# Side-chain replacements in a nanobody modeled against ribosomal protein uL15

Target, a uL15 family ribosomal protein from Enterobacteriaceae (possibly a single domain): FKSLTLKYNAEITLSDLQGLAGEEIDVSTLKAVGLVPQLAKSVKVILSGAIERKVTLKGVNATKGAKAAIEAAGGSVA

Starting nanobody (VHH): QVQLQESGGGLVQAGGSLRLSCAASGTISSDYTAGWYRQAPGKQREWVAGITIRGRTHYADFVKGRFTISRDNAKNTVFLQMNSLKPEDTAVYYCNRLDARDYDDNAPWGKGTQVTVSS

Folding the sequences together gives this model.
């Protein structure tokens, strides 16, 4: 058994979101494209890189600054 | 450190216009995102408009073409032109700005500028 894996708490960047297809992004989408581990239980977007396109996060968290950048591009964090 | 000052609010009759300014000072970059938010008494702050690093603009659905965000990098200022104002637009308006070279996830909000729309 492996108890120390950080696979449960994944982080992705604004640039990661910029490169994805589709407007609505959830944990399943992120697992399907390989940005987060299959065991991930929480995902957080951090303030790194840039985003220019609209994304709507569903069940995906963001830091204060990442949320502001997502909103500036017309997106939202649900 | 970037410091922000909102201005341009005031009292206006319904149907009127105001132009809000968000002046930046301190260490600043030409590469930034910016946004306008508002908060009415007893309500949560809500996003109004945004402009991305490449200059693309976006608006909340309630804006319905009445507001325009813009920026003038020579003046280090972001604007919100508000037309066809309604009493429900009454709120304190805040700007924020995220400079690409000096991202600060803990940057504070400014004091805001009061907009009051009377019927």
């Amino acid at each position: 058994f492996k108890s120390l894996t950080l696979k449960y708490n994944a982080e992705i960047t604004l640039s990661d979101l910029q490169g994805l297809a589709g407007e609505e992004i959830d944990v399943s989408t992120l697992k399907a494209v390989g940005l987060v581990p299959q065991l991930a239980k929480s995902v957080k977007v951090i303030l790194s890189g840039a985003i220019e396109r609209k994304v709507t996060l569903k069940g995906v968290n963001a830091t204060k600054g990442a949320k502001a950048a997502i909103e500036a591009a017309g997106g939202s964090v649900a | 450190q970037v410091q922000l000052q909102e201005s341009g609010g005031g009292l206006v009759q319904a149907g009127g216009s105001l132009r809000l300014s968000c002046a930046a000072s301190g260490t600043i970059s030409s590469d930034y995102t910016a946004g306008w938010y508002r908060q009415a008494p007893g309500k949560q702050r809500e996003w109004v408009a945004g402009i991305t690093i490449r200059g693309r603009t976006h608006y909340a659905d309630f804006v319905k073409g009445r507001f325009t965000i813009s920026r003038d990098n020579a003046k280090n200022t972001v604007f919100l032109q508000m037309n066809s104002l309604k009493p429900e637009d009454t709120a304190v308006y805040y700007c924020n700005r995220l400079d690409a070279r000096d991202y600060d996830d803990n940057a504070p909000w400014g004091k805001g500028t009061q907009v009051t729309v009377s019927s």

The site combined a helical surface, running from target G65 to A73, with loop residues including L47, G49, E52, T63 and G74. Binder framework residues Y37 and W47 packed against target E71 and hydrogen-bonded to its side chain and backbone, respectively. CDR2 engaged target E52, A73 and G74, while CDR3 covered target L47, G49, T63 and the start of the helix. Both chains are numbered sequentially, without an antibody numbering scheme.

All structures were computed, and the effects on binding are estimates that have not been tested experimentally. Replacements refer to the binder. Each mutant was built on, and compared with, the best design up to that point, termed the baseline.

## CDR2 at the target E52 loop

Consider I51D+T52K, which was predicted to bind far worse than the starting design. Binder T52 had hydrogen-bonded to target E52 and packed against E52 and A73, while binder I51 only grazed target A72. The mutant could not be placed reliably. Although lysine complements glutamate in charge, it may have been too long here, and the aspartate may have disturbed CDR2.

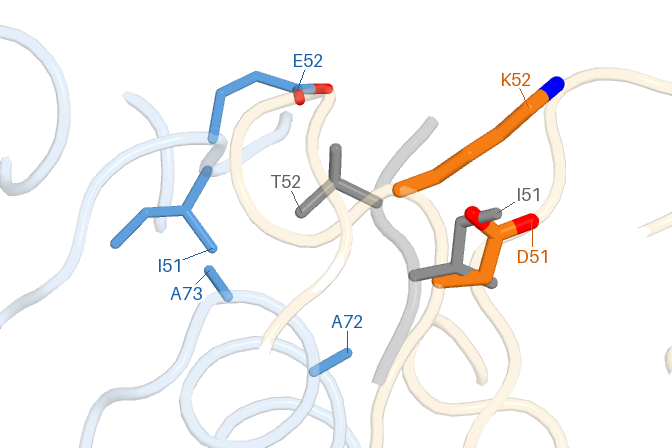
I51D+T52K laid onto the earlier pose near target I51, E52, A72 and A73, with old side chains in gray, new ones in orange and target residues in blue. Here and below, any dashes link polar atoms that lie close in one sampled model; a bond that most other predictions lack is treated as absent in the text.

For T52L+D104N, modeled binding deteriorated sharply, and no dependable complex emerged. Leucine lacks the hydroxyl that threonine can offer target E52. Binder D104 had only brushed target L47, making position 52 the likelier cause.

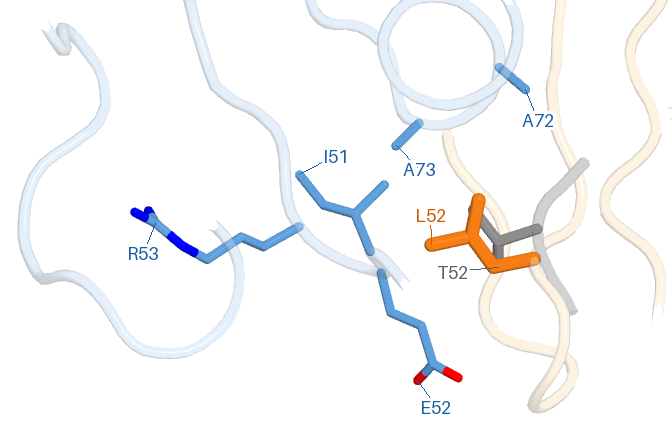
T52L beside target I51, E52, R53, A72 and A73.

## CDR2 and CDR3 along the target helix

The affinity prediction for R54K+L98V was an improvement, and this mutant became the baseline. Binder K54 kept the arginine's backbone hydrogen bond and packing with target E52. The smaller V98 still packed on target L47 and G65 but no longer on A68 and A69, and binder Y103 lost its contacts with target L47 and G49. These losses did not explain the gain.

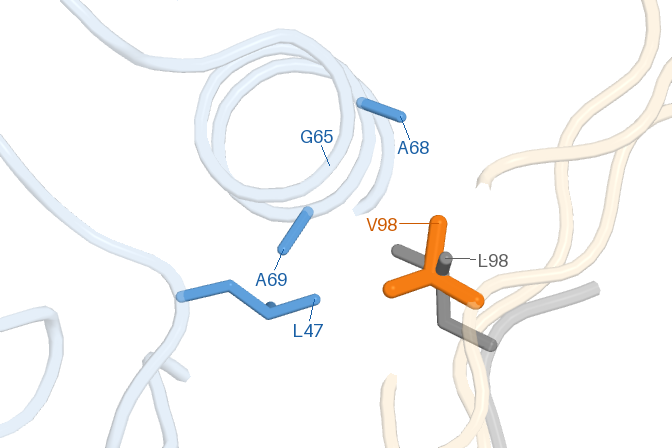
L98V with target L47, G65, A68 and A69.

D99E+D105N had diminished predicted affinity relative to the baseline. Binder position 99 remained at the fringe of target L47. D105 had hydrogen-bonded to target T63 and the G65 backbone, whereas asparagine only skimmed L47 and G65. A carboxylate suits the exposed backbone NH groups at the start of a helix, which may explain why the neutral amide was a poor substitute.

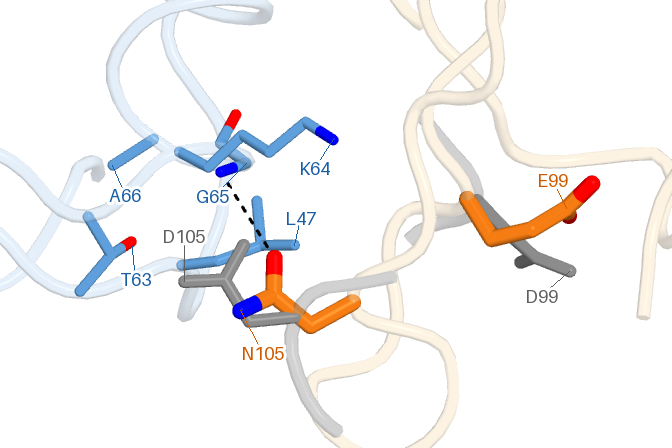
D99E+D105N near target L47, T63, K64, G65 and A66.

Against the target, G50L+A107G was expected to perform far worse than the baseline, and its binding mode was unresolved. Binder G50 had lain just beside target A72, where leucine probably lacked room. Glycine at 107 also removed the methyl group that had packed on target K64.

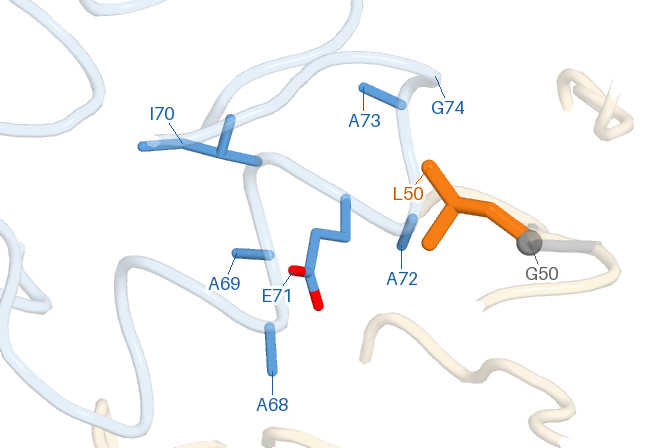
G50L laid onto the earlier pose beside target A68 through G74.

R56E+D105N tended to worsen binding in the model. Binder R56 had made only marginal contact with target E52, but glutamate put a like charge close to it. N105 again lost the aspartate's hydrogen bonds, this time keeping no stable contact. Renewed packing of binder Y103 on target L47 apparently did not compensate.

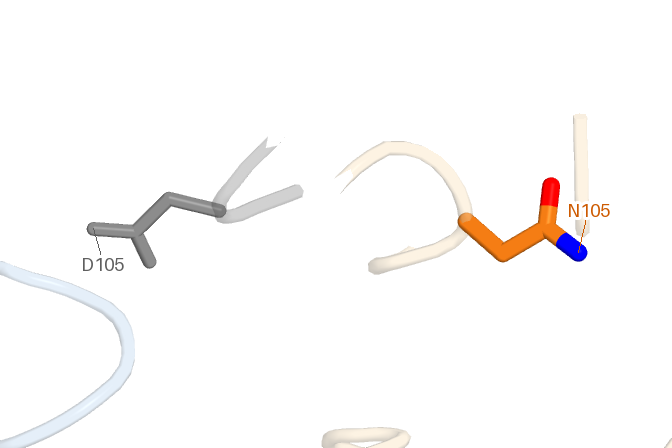
D105N with the old binder laid onto the new pose, where no target residue is close enough to be drawn.

## Contacts with target E52, A72 and the T63 loop

For T52Y+K54S, predicted binding deteriorated greatly, with no credible placement on the target. Both original residues had hydrogen-bonded to and packed on target E52. Serine could in principle preserve the backbone bond at 54, but a tyrosine ring was probably too large for the space that threonine occupied.

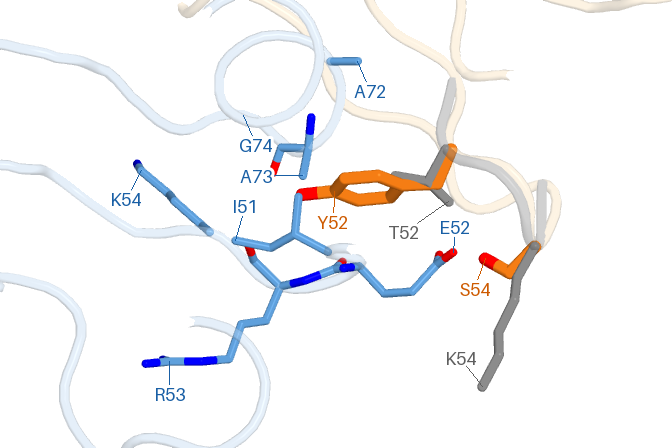
T52Y+K54S laid onto the earlier pose near target I51 through K54 and A72 through G74.

The affinity estimate for T52D+R56K was a steep decline, and the complex was uncertain. Aspartate would set a carboxylate against target E52, replacing a hydrogen bond with likely repulsion. R56K conserved the charge at a peripheral position and seemed the lesser change.

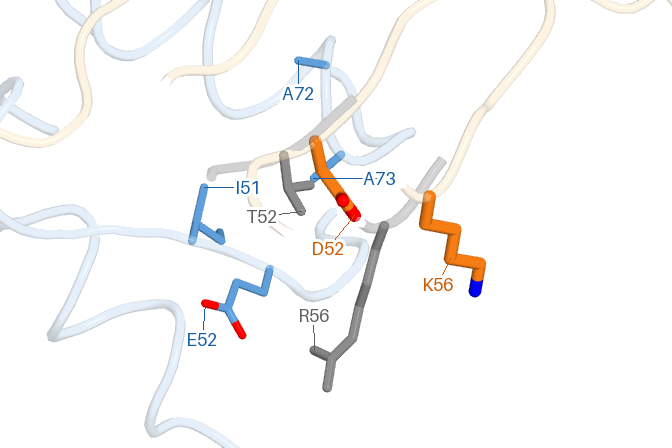
T52D+R56K near target I51, E52, A72 and A73.

V98L+D105G left predicted affinity greatly diminished and gave no trustworthy pose. Binder V98 had packed on target L47 and G65, but the starting design had accommodated leucine there. The more probable cause was glycine at 105, which removed the side chain serving target T63 and G65.

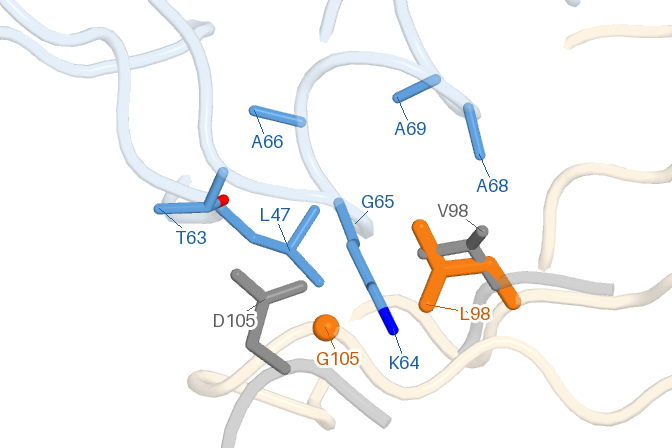
V98L+D105G near target L47, T63 through A66, A68 and A69.

G50R+I51G was modeled to perform far worse than the baseline and did not settle on the target. Both original residues had lightly touched target A72. Arginine probably crowded the end of the helix, while loss of the isoleucine may have loosened CDR2.

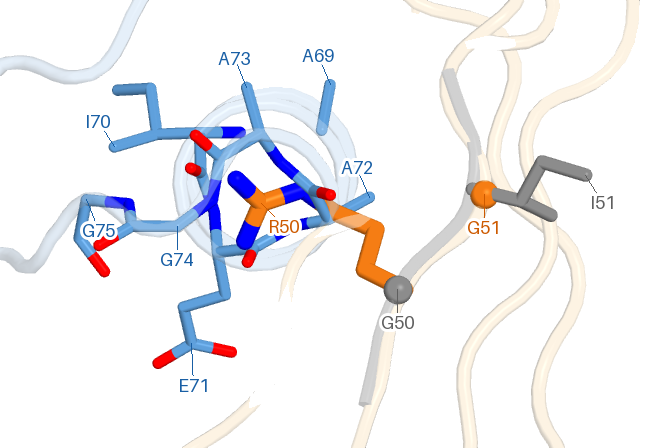
G50R+I51G laid onto the earlier pose beside target A69 through G75.

Consider G50K+T52E, which was also predicted to weaken binding severely. No reliable complex was obtained. Lysine added bulk beside target A72, and glutamate replaced the hydrogen-bonding threonine with a charge likely to repel target E52. Either could have been sufficient.

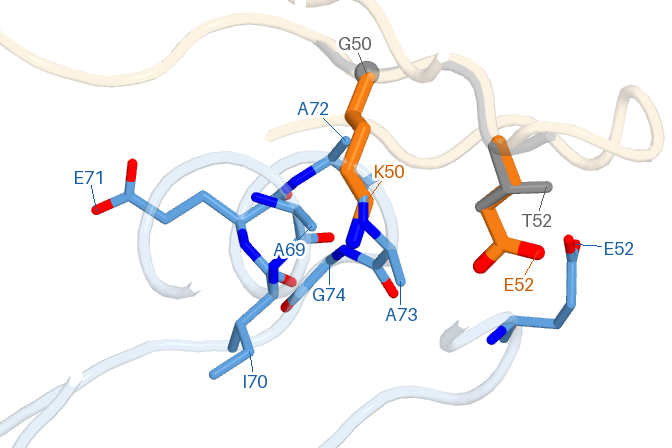
G50K+T52E laid onto the earlier pose near target E52 and A69 through G74.

For T52S+D105S, computed binding fell drastically, and the pose became indeterminate. Serine kept a hydroxyl at 52 but lacked the methyl group that presumably aided packing on target E52 and A73. At 105 it lacked the charge and reach that aspartate offered target T63 and G65. The two effects could not be separated.

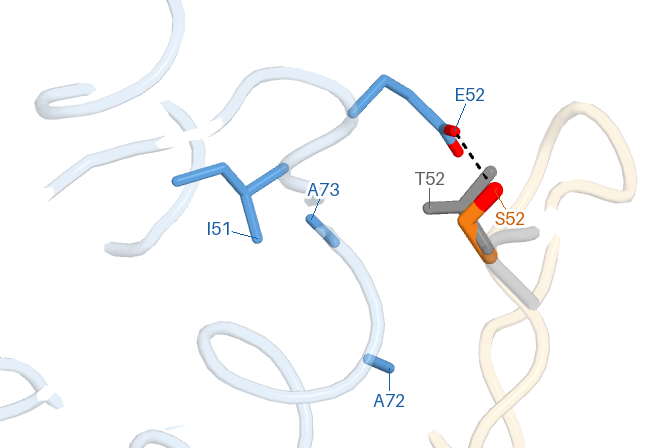
T52S beside target I51, E52, A72 and A73.

## The two ends of the target helix

The affinity prediction for H58Y+A107V was an improvement, and both replacements entered the baseline. Binder Y58 kept the histidine's packing on target A73 and G74, while its hydrogen bond moved from the A73 backbone to the E52 backbone. V107 packed on target K64, as alanine had. The longer reach of tyrosine and the larger nonpolar surface of valine may each have helped.

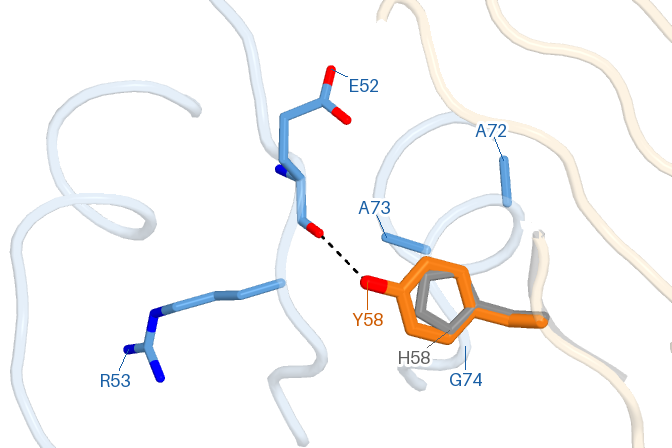
H58Y with target E52, R53, A72, A73 and G74.

G50Y+I53P+N96P had far lower predicted affinity and no well-defined pose. Tyrosine again put bulk beside target A72. Proline, which has no backbone NH, could have disrupted the backbone hydrogen bond from binder I53 to target E52. Binder N96 had scarcely reached target A68, but proline there may have distorted the base of CDR3.

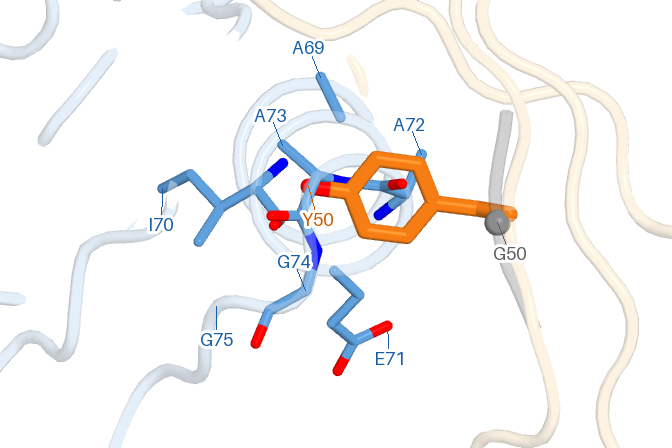
G50Y laid onto the earlier pose beside target A69 through G75.

## The helix face and the target L47–A50 segment

T33S+D104S was expected to outperform the baseline and was carried forward. Binder S33 lightly touched target A69 and A72, as threonine had, but no longer A68. Position 104 made no lasting contact before or after. Elsewhere, binder I51 gained a backbone-to-backbone hydrogen bond with target A72, and V98 exchanged packing on target G65 for A68. Any benefit therefore appeared indirect, perhaps through a small shift in seating.

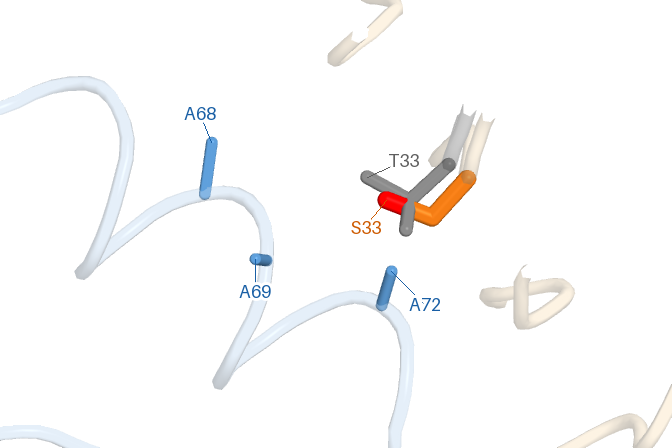
T33S with target A68, A69 and A72.

A34S+K54G+A100Y improved modeled binding and became the baseline. Binder A100 had made no consistent contact, whereas Y100 packed on target L14, L47, G49, A50 and A69, a largely nonpolar patch well suited to an aromatic ring. Binder V98 regained target G65 and A69. G54 gave up packing on target E52 but kept the backbone hydrogen bond, and S34 remained marginal to target A72. Binder I51 and I53 lost their backbone bonds to target A72 and E52, respectively. Y100 was the most plausible source of the gain, although it was not tested alone.

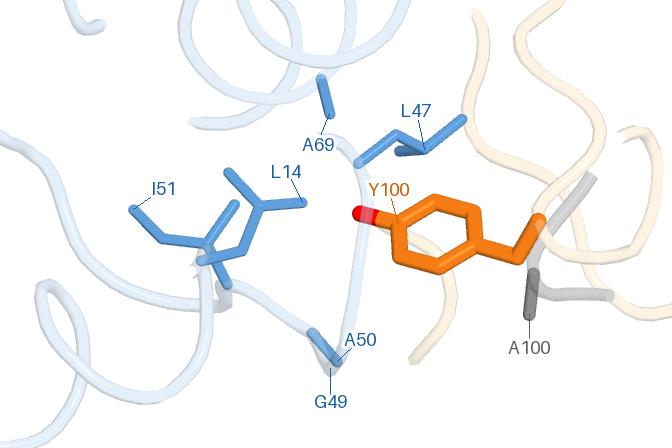
A100Y with target L14, L47, G49, A50, I51 and A69.

For I53A+R101S+Y103N, predicted binding was essentially unchanged, and the baseline was kept. Binder I53 had only skirted target A50 and E52, and alanine restored the backbone hydrogen bond to E52. Positions 101 and 103 had no persistent contacts in either form. Binder V98 lost packing on target G65, and Y100 on target L14 and G49, possibly offsetting the restored bond.

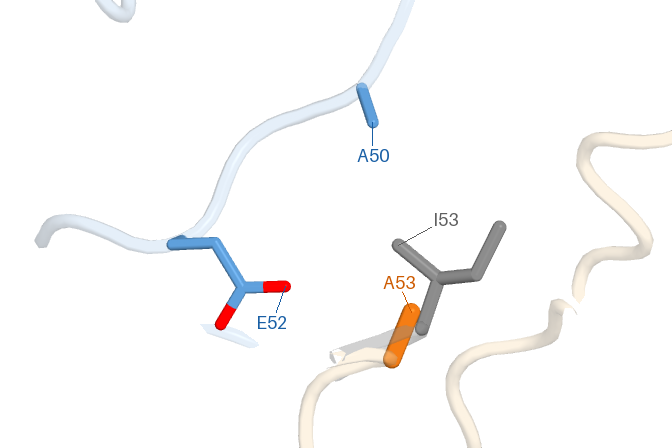
I53A beside target A50 and E52.

## The complete interface

The best design carried T33S+A34S+R54G+H58Y+L98V+A100Y+D104S+A107V relative to the start. It was predicted to bind far better than the starting nanobody, with a confidently modeled interface.

Final sequence: QVQLQESGGGLVQAGGSLRLSCAASGTISSDYSSGWYRQAPGKQREWVAGITIGGRTYYADFVKGRFTISRDNAKNTVFLQMNSLKPEDTAVYYCNRVDYRDYSDNVPWGKGTQVTVSS

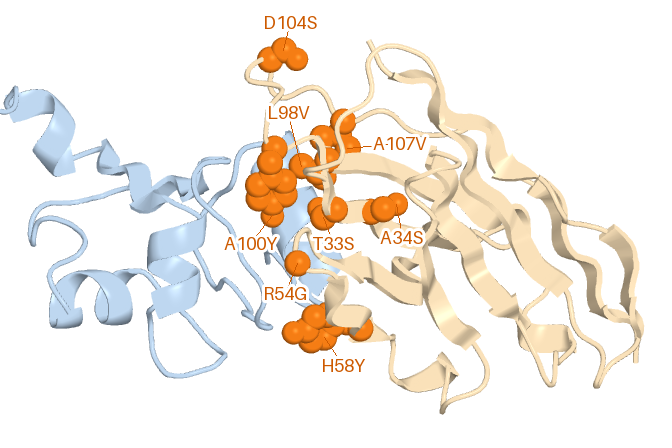
The whole final complex, with the target in pale blue, the binder in pale orange and side chains that differ from the start as orange spheres.

The predictions favored a binder that covered the alanine-rich helix and made polar contacts at both its ends. On the CDR3 side, this meant a compact hydrophobic V98 over target L47, G65, A68 and A69, an aromatic Y100 in the patch around target L14 and L47, and a nonpolar V107 on target K64 and A68. Aspartate was preferred at binder 105, where it finally packed on target T63 and K64 and hydrogen-bonded to the K64 and G65 backbone.

At the other end, binder Y37 and W47, which were never varied, held target E71. Target E52 accepted the small hydroxyl-bearing T52, a backbone bond from binder 54 that needed no side chain, and a hydrogen bond from the aromatic Y58, which also covered target A73 and G74.

The models argued against bulk at binder G50, replacement of T52 or D105, and acidic side chains near target E52. Because every mutant combined replacements, these preferences remain inferences from recurring patterns.